Editing a minibinder against ribonuclease UK114

A histidine sits in a loop of ribonuclease UK114, just beyond a strand bearing isoleucine and valine. Together with the alanine-rich end of a helix and the chain's tail, these form the site faced by helices 2 and 3 of an 87-residue minibinder. All structures and binding outcomes here are computed predictions, not measurements.

Target sequence: MATKIQVHHPDVKEGFSTGAYSSGIIVDGWLYVSGQGPVDYAKGEFVLGTIESETHLTLQNVGRILEAAGCTFDDVVKSTVHLADINDFGVYNQIYASYFPGIKPARTTVQSVLGNGIKVEIDVVAKLP

Starting binder: MRFDVSPEEIRRADEAFRRHVRAFADFLEEHGADEADQRLFNARERVFLRIIRGMRSGEMSAERAERLRRAHRRFFRELVELKRAQQ

Folding the sequences together gives this model.
Amino acid sequence: MATKIQVHHPDVKEGFSTGAYSSGIIVDGWLYVSGQGPVDYAKGEFVLGTIESETHLTLQNVGRILEAAGCTFDDVVKSTVHLADINDFGVYNQIYASYFPGIKPARTTVQSVLGNGIKVEIDVVAKLP
Amino acid sequence: MRFDVSPEEIRRADEAFRRHVRAFADFLEEHGADEADQRLFNARERVFLRIIRGMRSGEMSAERAERLRRAHRRFFRELVELKRAQQ
């Protein structure tokens, strides 16, 4: 059985639970990052705002987990994006593109009912280089 | 923003890094190392190298570096526990 290794978001205090899931999982050289949202993990709070501010903070949280795993955004091969309102696509997409300077990952973007009033949630899969 | 991290803080971080990398490599050698294990080892080295480079360049604060090192120590502890449970 392949060994699953947990990767924690660096700003989550040790002993503090993020819920019934891991921030990231490494197995067989693949990193799976859980759906991230616009959370300030140091304060443990959702930071609700515009689609612009929420997309930035969400991708920054993805980036922190990537960094903890030894990855960059260029190592991401697949992303899944959930928008509360699909009409936000254009604004989210422009910001999203700025985080992937190389070959863009395969992507699905869908409209979903999201909890806690957030406008965007993003998960990614990366290959350890 | 640029952060001023002393050469001594950088040296201490580098020494701690080298100890952790050696312990990780020794543990994997004892329990067998496959391609997936080598990728984990290489990924850990990359984390620490980014920390050291960032502290030297002023791009990484001592606080951010410490948070990443704590995440690494937690990762290593959990991996060791998991590998021992598989024996």

Each trial edits the best design so far and is compared with it. Edited residues always belong to the binder, and edits carry forward only where stated.

1. Does the R67→F variant hold on to the target more tightly? Seemingly not; its predicted grip loosens. R67 in helix 3 forms a salt bridge with target D11, which phenylalanine cannot do. That may explain the loss, but the variant has no reliable placement from which to read new contacts.

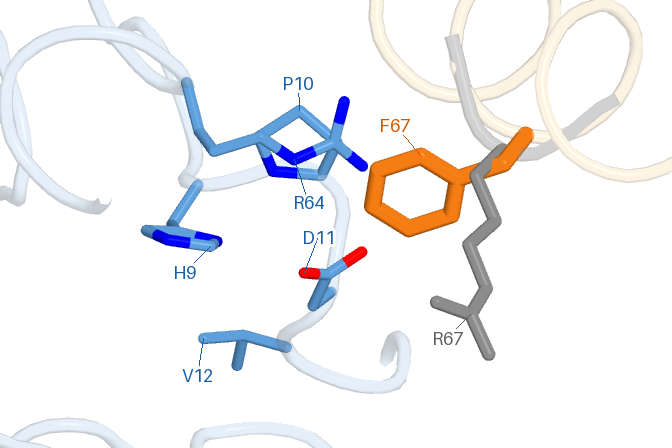
R67→F is overlaid on the earlier pose near target P10 and D11, with the old side chain gray, the new one orange and target residues blue. Here and below, any dashes link polar atoms that lie close in one sampled model; only those that persist from model to model count as bonds in the text.

2. Does L40→V raise binding? It doesn't; it lowers predicted binding. L40 in helix 2 rests against target I5 and I26. The shorter valine may fall short of this hydrophobic patch, and it favors helices less, though the modelled complex is too uncertain to confirm either cause.

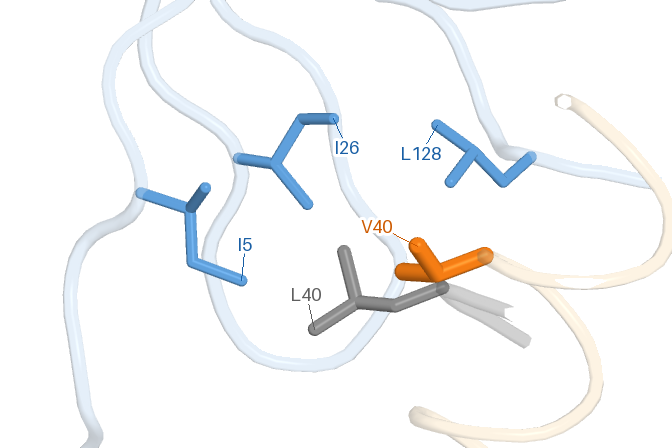
L40→V is shown with target I5, I26 and L128.

3. Does V47→M give this binder better affinity than the best design so far has? Yes, far better predicted affinity. In helix 2, valine only grazes target residues E67 through G70, whereas methionine packs against A68 and G70. Its longer, flexible side chain probably fills a gap. Binder R39 also gains contact with target K127, and binder A43 with target G70 and P129. The edit is kept.

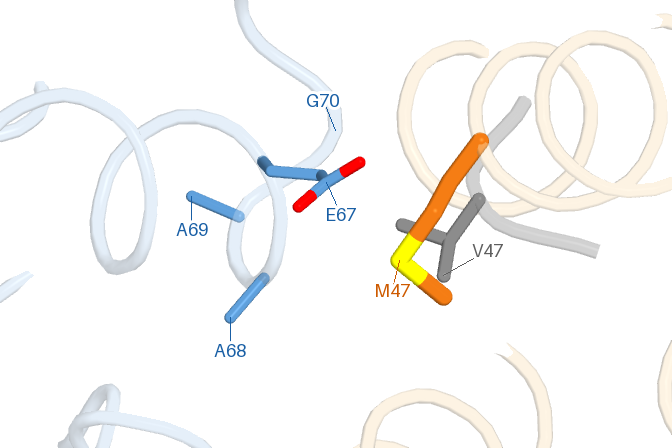
V47→M is shown with target E67, A68, A69 and G70.

4. Is M60→I/R64→S/R67→K/R74→K advantageous or deleterious to binding? It is predicted to be strongly deleterious. Beforehand, loop residue M60 skims target E67. In helix 3, R64 and R67 form salt bridges with target E67 and D11, and R74 hydrogen-bonds to target H8. Shorter side chains may disrupt these links, but the variant cannot be placed reliably, and no single edit can be blamed.

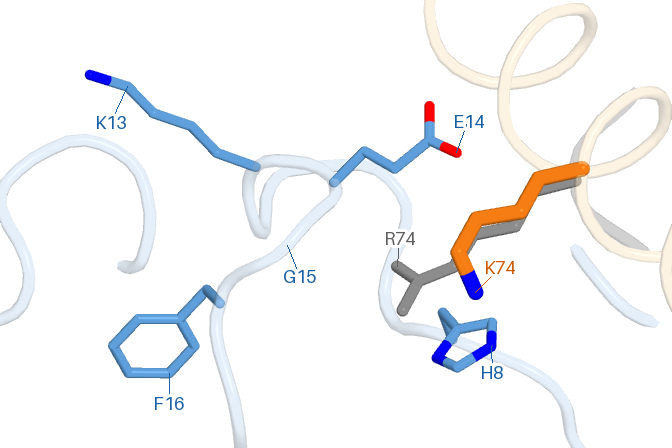
R74→K is overlaid on the earlier pose near target H8 and E14.

5. What happens to binding when the binder carries R46→A/R64→Q/R67→G/R74→Q? Predicted binding deteriorates. R46 in helix 2 hydrogen-bonds to the target's G70 backbone and pairs with its D75, while alanine makes no lasting contact. Q64 bonds to target R64 through a backbone group, but the salt bridges to target E67 and D11 disappear. Q74 touches target H8 without a hydrogen bond. Together, these polar losses probably outweigh the gains.

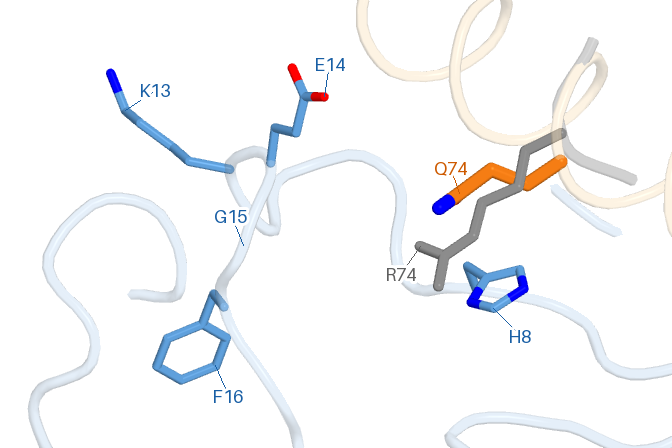
R74→Q is shown with target H8, K13 and E14.

6. Does the L40→A/R67→V/L68→R/E78→R variant hold on to the target more tightly? Seemingly not; its modelled grip loosens sharply. The edits remove the leucine facing target I5 and I26 and the arginine paired with target D11. They also put positive charges in helix 3, where L68 meets target P10, E67 and A68, and E78 bonds to target H8. Any of these could matter, and the new arrangement is uncertain.

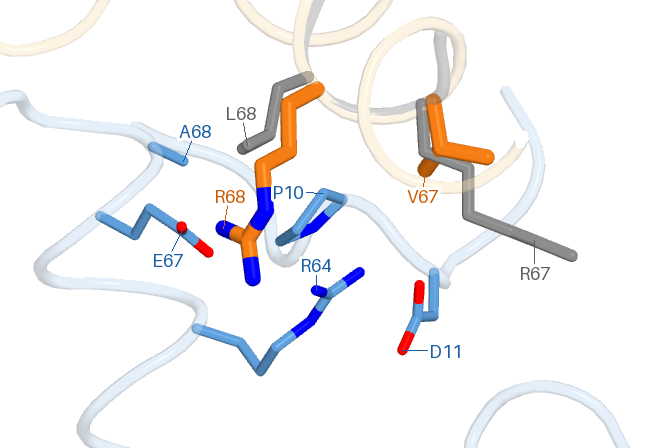
L68→R and R67→V are overlaid on the earlier pose near target P10, D11, E67 and A68.

7. Does R44→Q raise binding? It doesn't; it greatly lowers predicted binding. From helix 2, R44 hydrogen-bonds to the backbone of target A68 and packs against A69. Glutamine hardly reaches either. Backbone carbonyls at a helix end suit a long, positive donor, so this design probably depends on that bond. A new bond from binder H72 to the target's E67 backbone does not compensate.

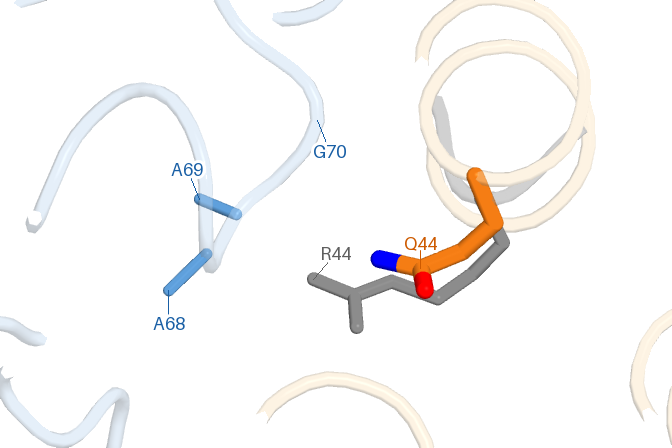
R44→Q is shown with target A68, A69 and G70.

8. Does E78→Q give better affinity than the best design so far has? No, about equal predicted affinity. Glutamate hydrogen-bonds to target H8, whereas glutamine lies against target I5 and Q6 and bonds to the Q6 backbone. Binder R74 also loses its bond to target H8, so gains and losses may cancel.

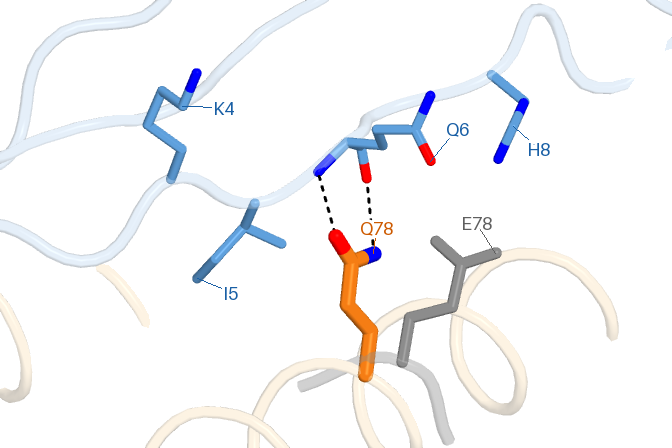
E78→Q is shown with target I5, Q6 and H8.

9. Is R67→L/L68→M/R77→K/L82→E advantageous or deleterious to binding? It is deleterious in the prediction. Among these helix 3 edits, M68 and E82 retain the partners of the leucines they replace. L67 loses the salt bridge to target D11, and K77, though still positive, loses the one to target E14. The missing charge pairs are plausible causes, but neither is isolated here.

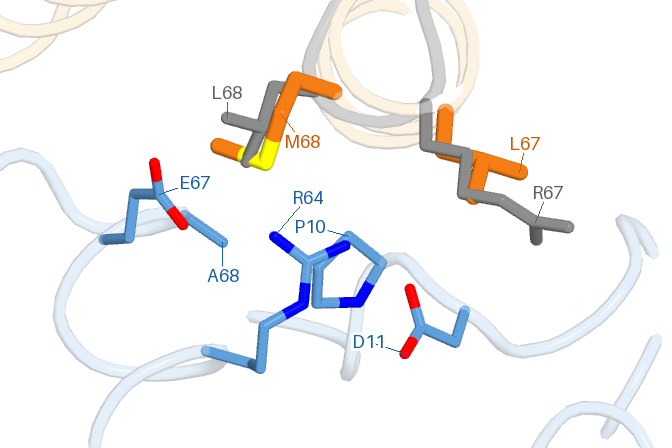
L68→M and R67→L are shown with target P10, D11, E67 and A68.

10. What happens to binding when the binder carries A71→E? Predicted binding improves. Alanine in helix 3 touches target P10, while glutamate reaches target H8 and hydrogen-bonds to its backbone. Binder R74 and E78 also gain bonds to the target's Q6 backbone. This network probably outweighs the lost salt bridge between binder R77 and target E14. The edit is kept.

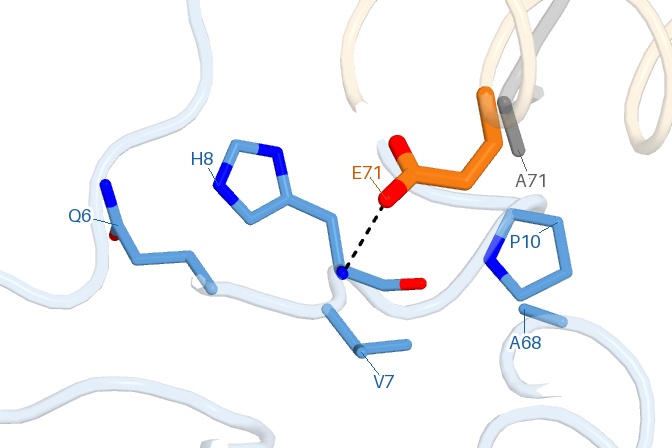
A71→E is shown with target Q6, H8 and P10.

11. With E71 in place, does the E78→Q variant hold on more tightly? Seemingly not; its predicted grip loosens. Both side chains touch target I5 and Q6 and bond to the Q6 backbone, so their own contacts don't explain the drop. Unlike in trial 8, glutamine adds no contact of its own, while binder R74 loses its bond to target Q6 and binder F75 leaves target V7.

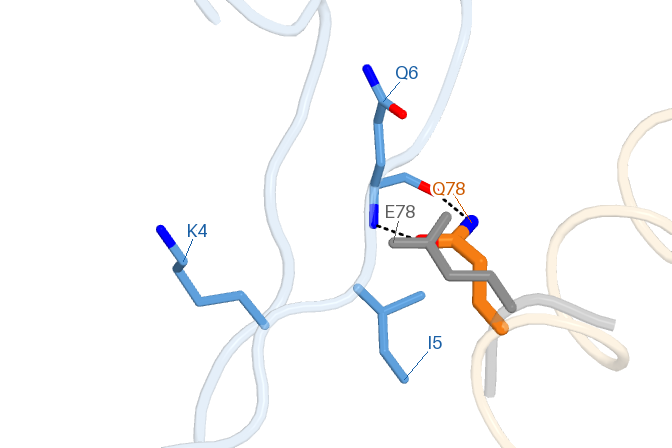
E78→Q is shown with target K4, I5 and Q6.

12. Does R64→E/R67→G/E71→S/E78→Q raise binding? It doesn't; it lowers computed binding. S71 and Q78 preserve the bonds to the backbone of target H8 and Q6. E64 contacts target R64 but gives up the salt bridge to target E67, and G67 loses most contact with target P10 and D11. Glycine may also weaken helix 3, though the effects cannot be separated.

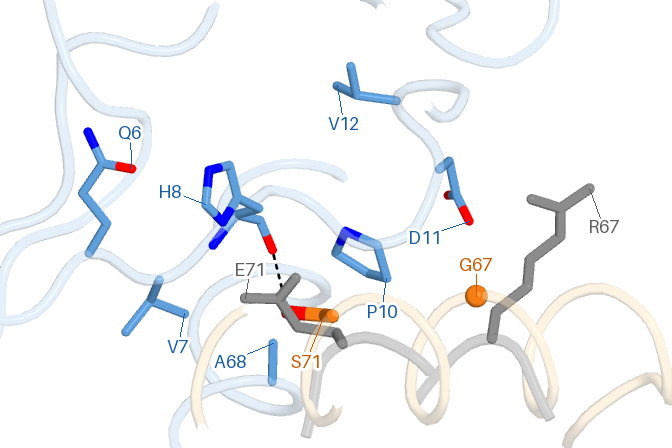
E71→S and R67→G are shown with target H8, P10 and D11.

13. Does R46→Y give better affinity than the best design so far has? No, poorer predicted affinity. Tyrosine still lies against target P129, but it loses the salt bridge to target D75 and the bond to the G70 backbone. Packing alone appears insufficient here, consistent with the alanine variant in trial 5.

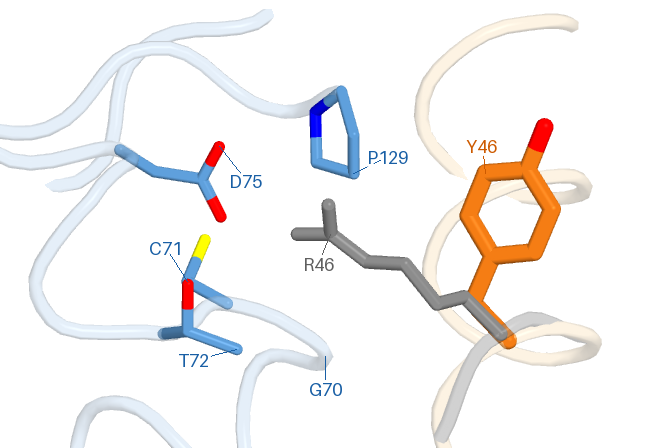
R46→Y is shown with target G70, D75 and P129.

14. Is E78→W advantageous or deleterious to binding? It is predicted to be highly deleterious. Tryptophan spreads over target T3, K4 and I5 without glutamate's bond to the Q6 backbone. Binder R74 loses its bond there too, and binder F75 parts from target V7 and I26. The bulky ring probably keeps its neighbors from settling against the strand.

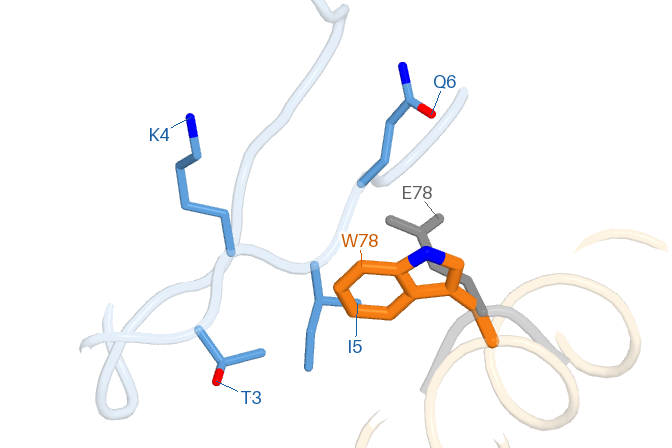
E78→W is shown with target T3, K4, I5 and Q6.

15. What happens to binding when the binder carries R44→Q/F75→I/E78→Q/L79→F? Predicted binding improves. In helix 3, I75 keeps contact with target I5 and V7 but not I26, F79 replaces leucine against target I5, and Q78 retains the bond to target Q6. Q44 loses the bond to target A68, while binder M47 shifts onto target E67 and C71. Since R44→Q and E78→Q have each fared worse alone, repacking at 75 and 79 may change what the interface needs, but the contacts don't settle this. All four edits are kept.

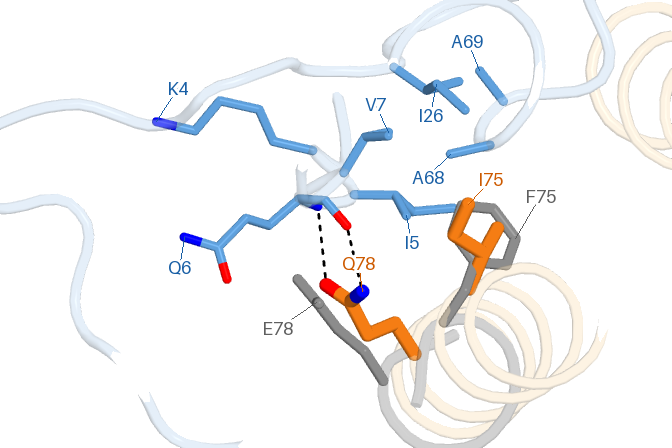
F75→I and E78→Q are shown with target I5, Q6, V7 and I26.

16. Does the E71→S variant hold on to the target more tightly? Seemingly not; its predicted grip stays similar. Glutamate now rests against target H8, P10 and A68, and serine keeps only A68. Binder R74 also loses its bond to target Q6. E71 no longer bonds to the target's H8 backbone in this design, which may make it easier to replace.

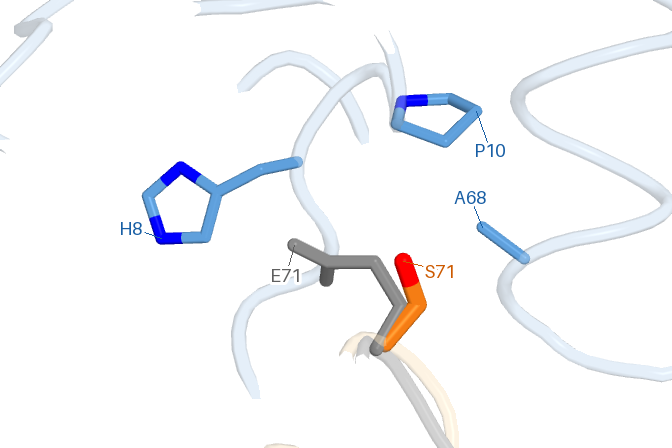
E71→S is shown with target H8, P10 and A68.

17. Does M60→Y raise binding? It doesn't; predicted binding is flat. The loop methionine only brushes target E67, while tyrosine packs against it and adds a hydrogen bond. Such a bond may do little more than replace one with water.

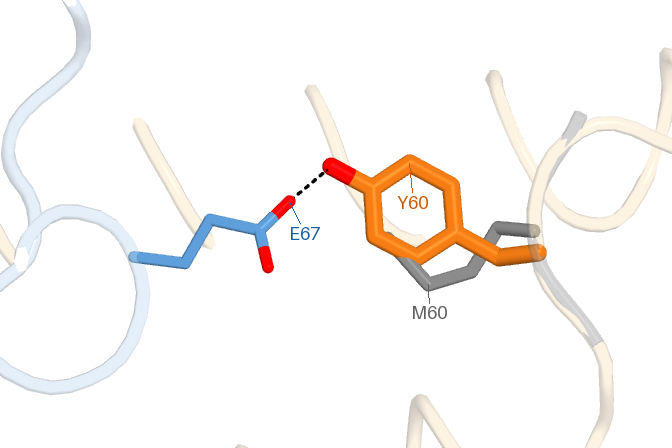
M60→Y is shown with target E67.

18. Does I75→K give better affinity than the best design so far has? No, poorer predicted affinity. Lysine keeps isoleucine's contacts with target I5 and V7, adds I26 and A69, and bonds to the A68 backbone. The cost of burying a charge among these hydrophobic residues probably exceeds the value of the extra contacts.

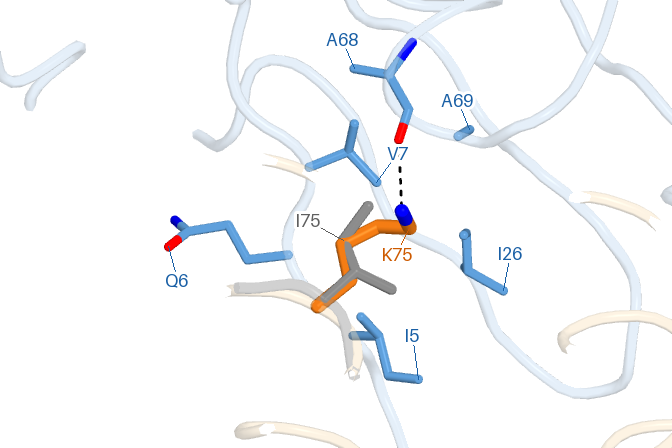
I75→K is shown with target I5, V7, I26, A68 and A69.

19. Is L82→M advantageous or deleterious to binding? Neither; it is predicted to be neutral. Near the end of helix 3, leucine touches target T3 and I5, and methionine keeps only T3. Binder I75, Q78 and F79 also cover target I5, which may make that contact dispensable.

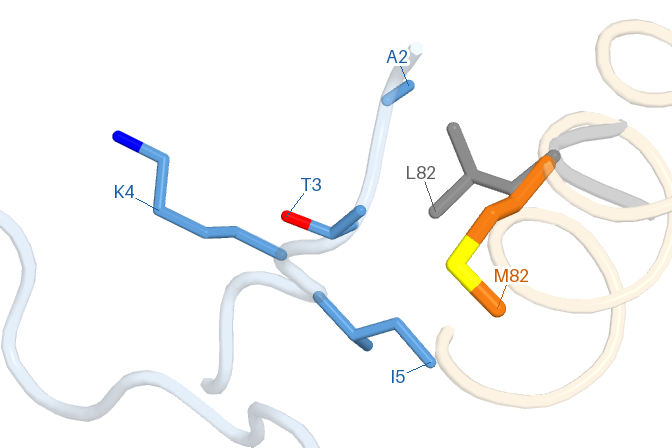
L82→M is shown with target T3, K4 and I5.

The best design overall comes from trial 15. It carries R44→Q/V47→M/A71→E/F75→I/E78→Q/L79→F, has a confidently modelled interface, and is predicted to bind far better than the start.

Final binder: MRFDVSPEEIRRADEAFRRHVRAFADFLEEHGADEADQRLFNAQERMFLRIIRGMRSGEMSAERAERLRREHRRIFRQFVELKRAQQ

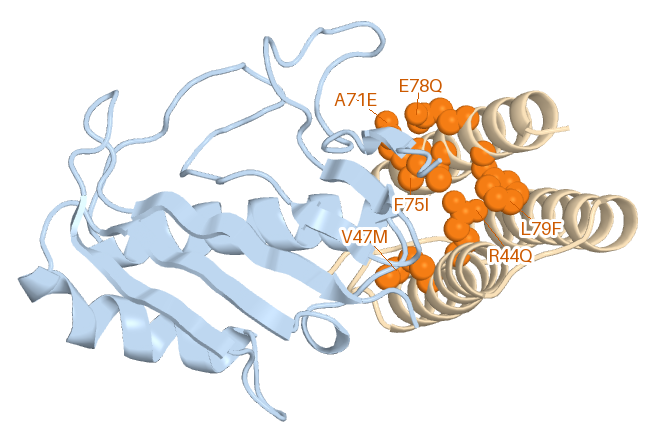
The final complex shows the target in pale blue and the binder in pale orange, with side chains that differ from the start as orange spheres.

What does this target want from a binder? On helix 2, the predictions favor methionine at 47 to reach the target's helix end, leucine at 40 for hydrophobic packing, and arginine at 46 to engage target D75 and the G70 backbone.

On helix 3, they favor hydrophobic side chains at 75 and 79 over the target's I5 and V7 patch, with L68 resting on target P10 and A68. Polar residues at 71, 74 and 78 line target Q6 and H8, where bonds to the backbone recur. Glutamate at 71 improves on alanine, although serine does about as well in the final setting. Context matters at 44 and 78 too, where glutamines accompany a gain only alongside I75 and F79. Positions 60 and 82 each tolerate the single edit tried.

The predictions argue against shortening L40, placing lysine at 75 or tryptophan at 78, swapping R46 or R67 for an aromatic ring, and removing several interface arginines at once.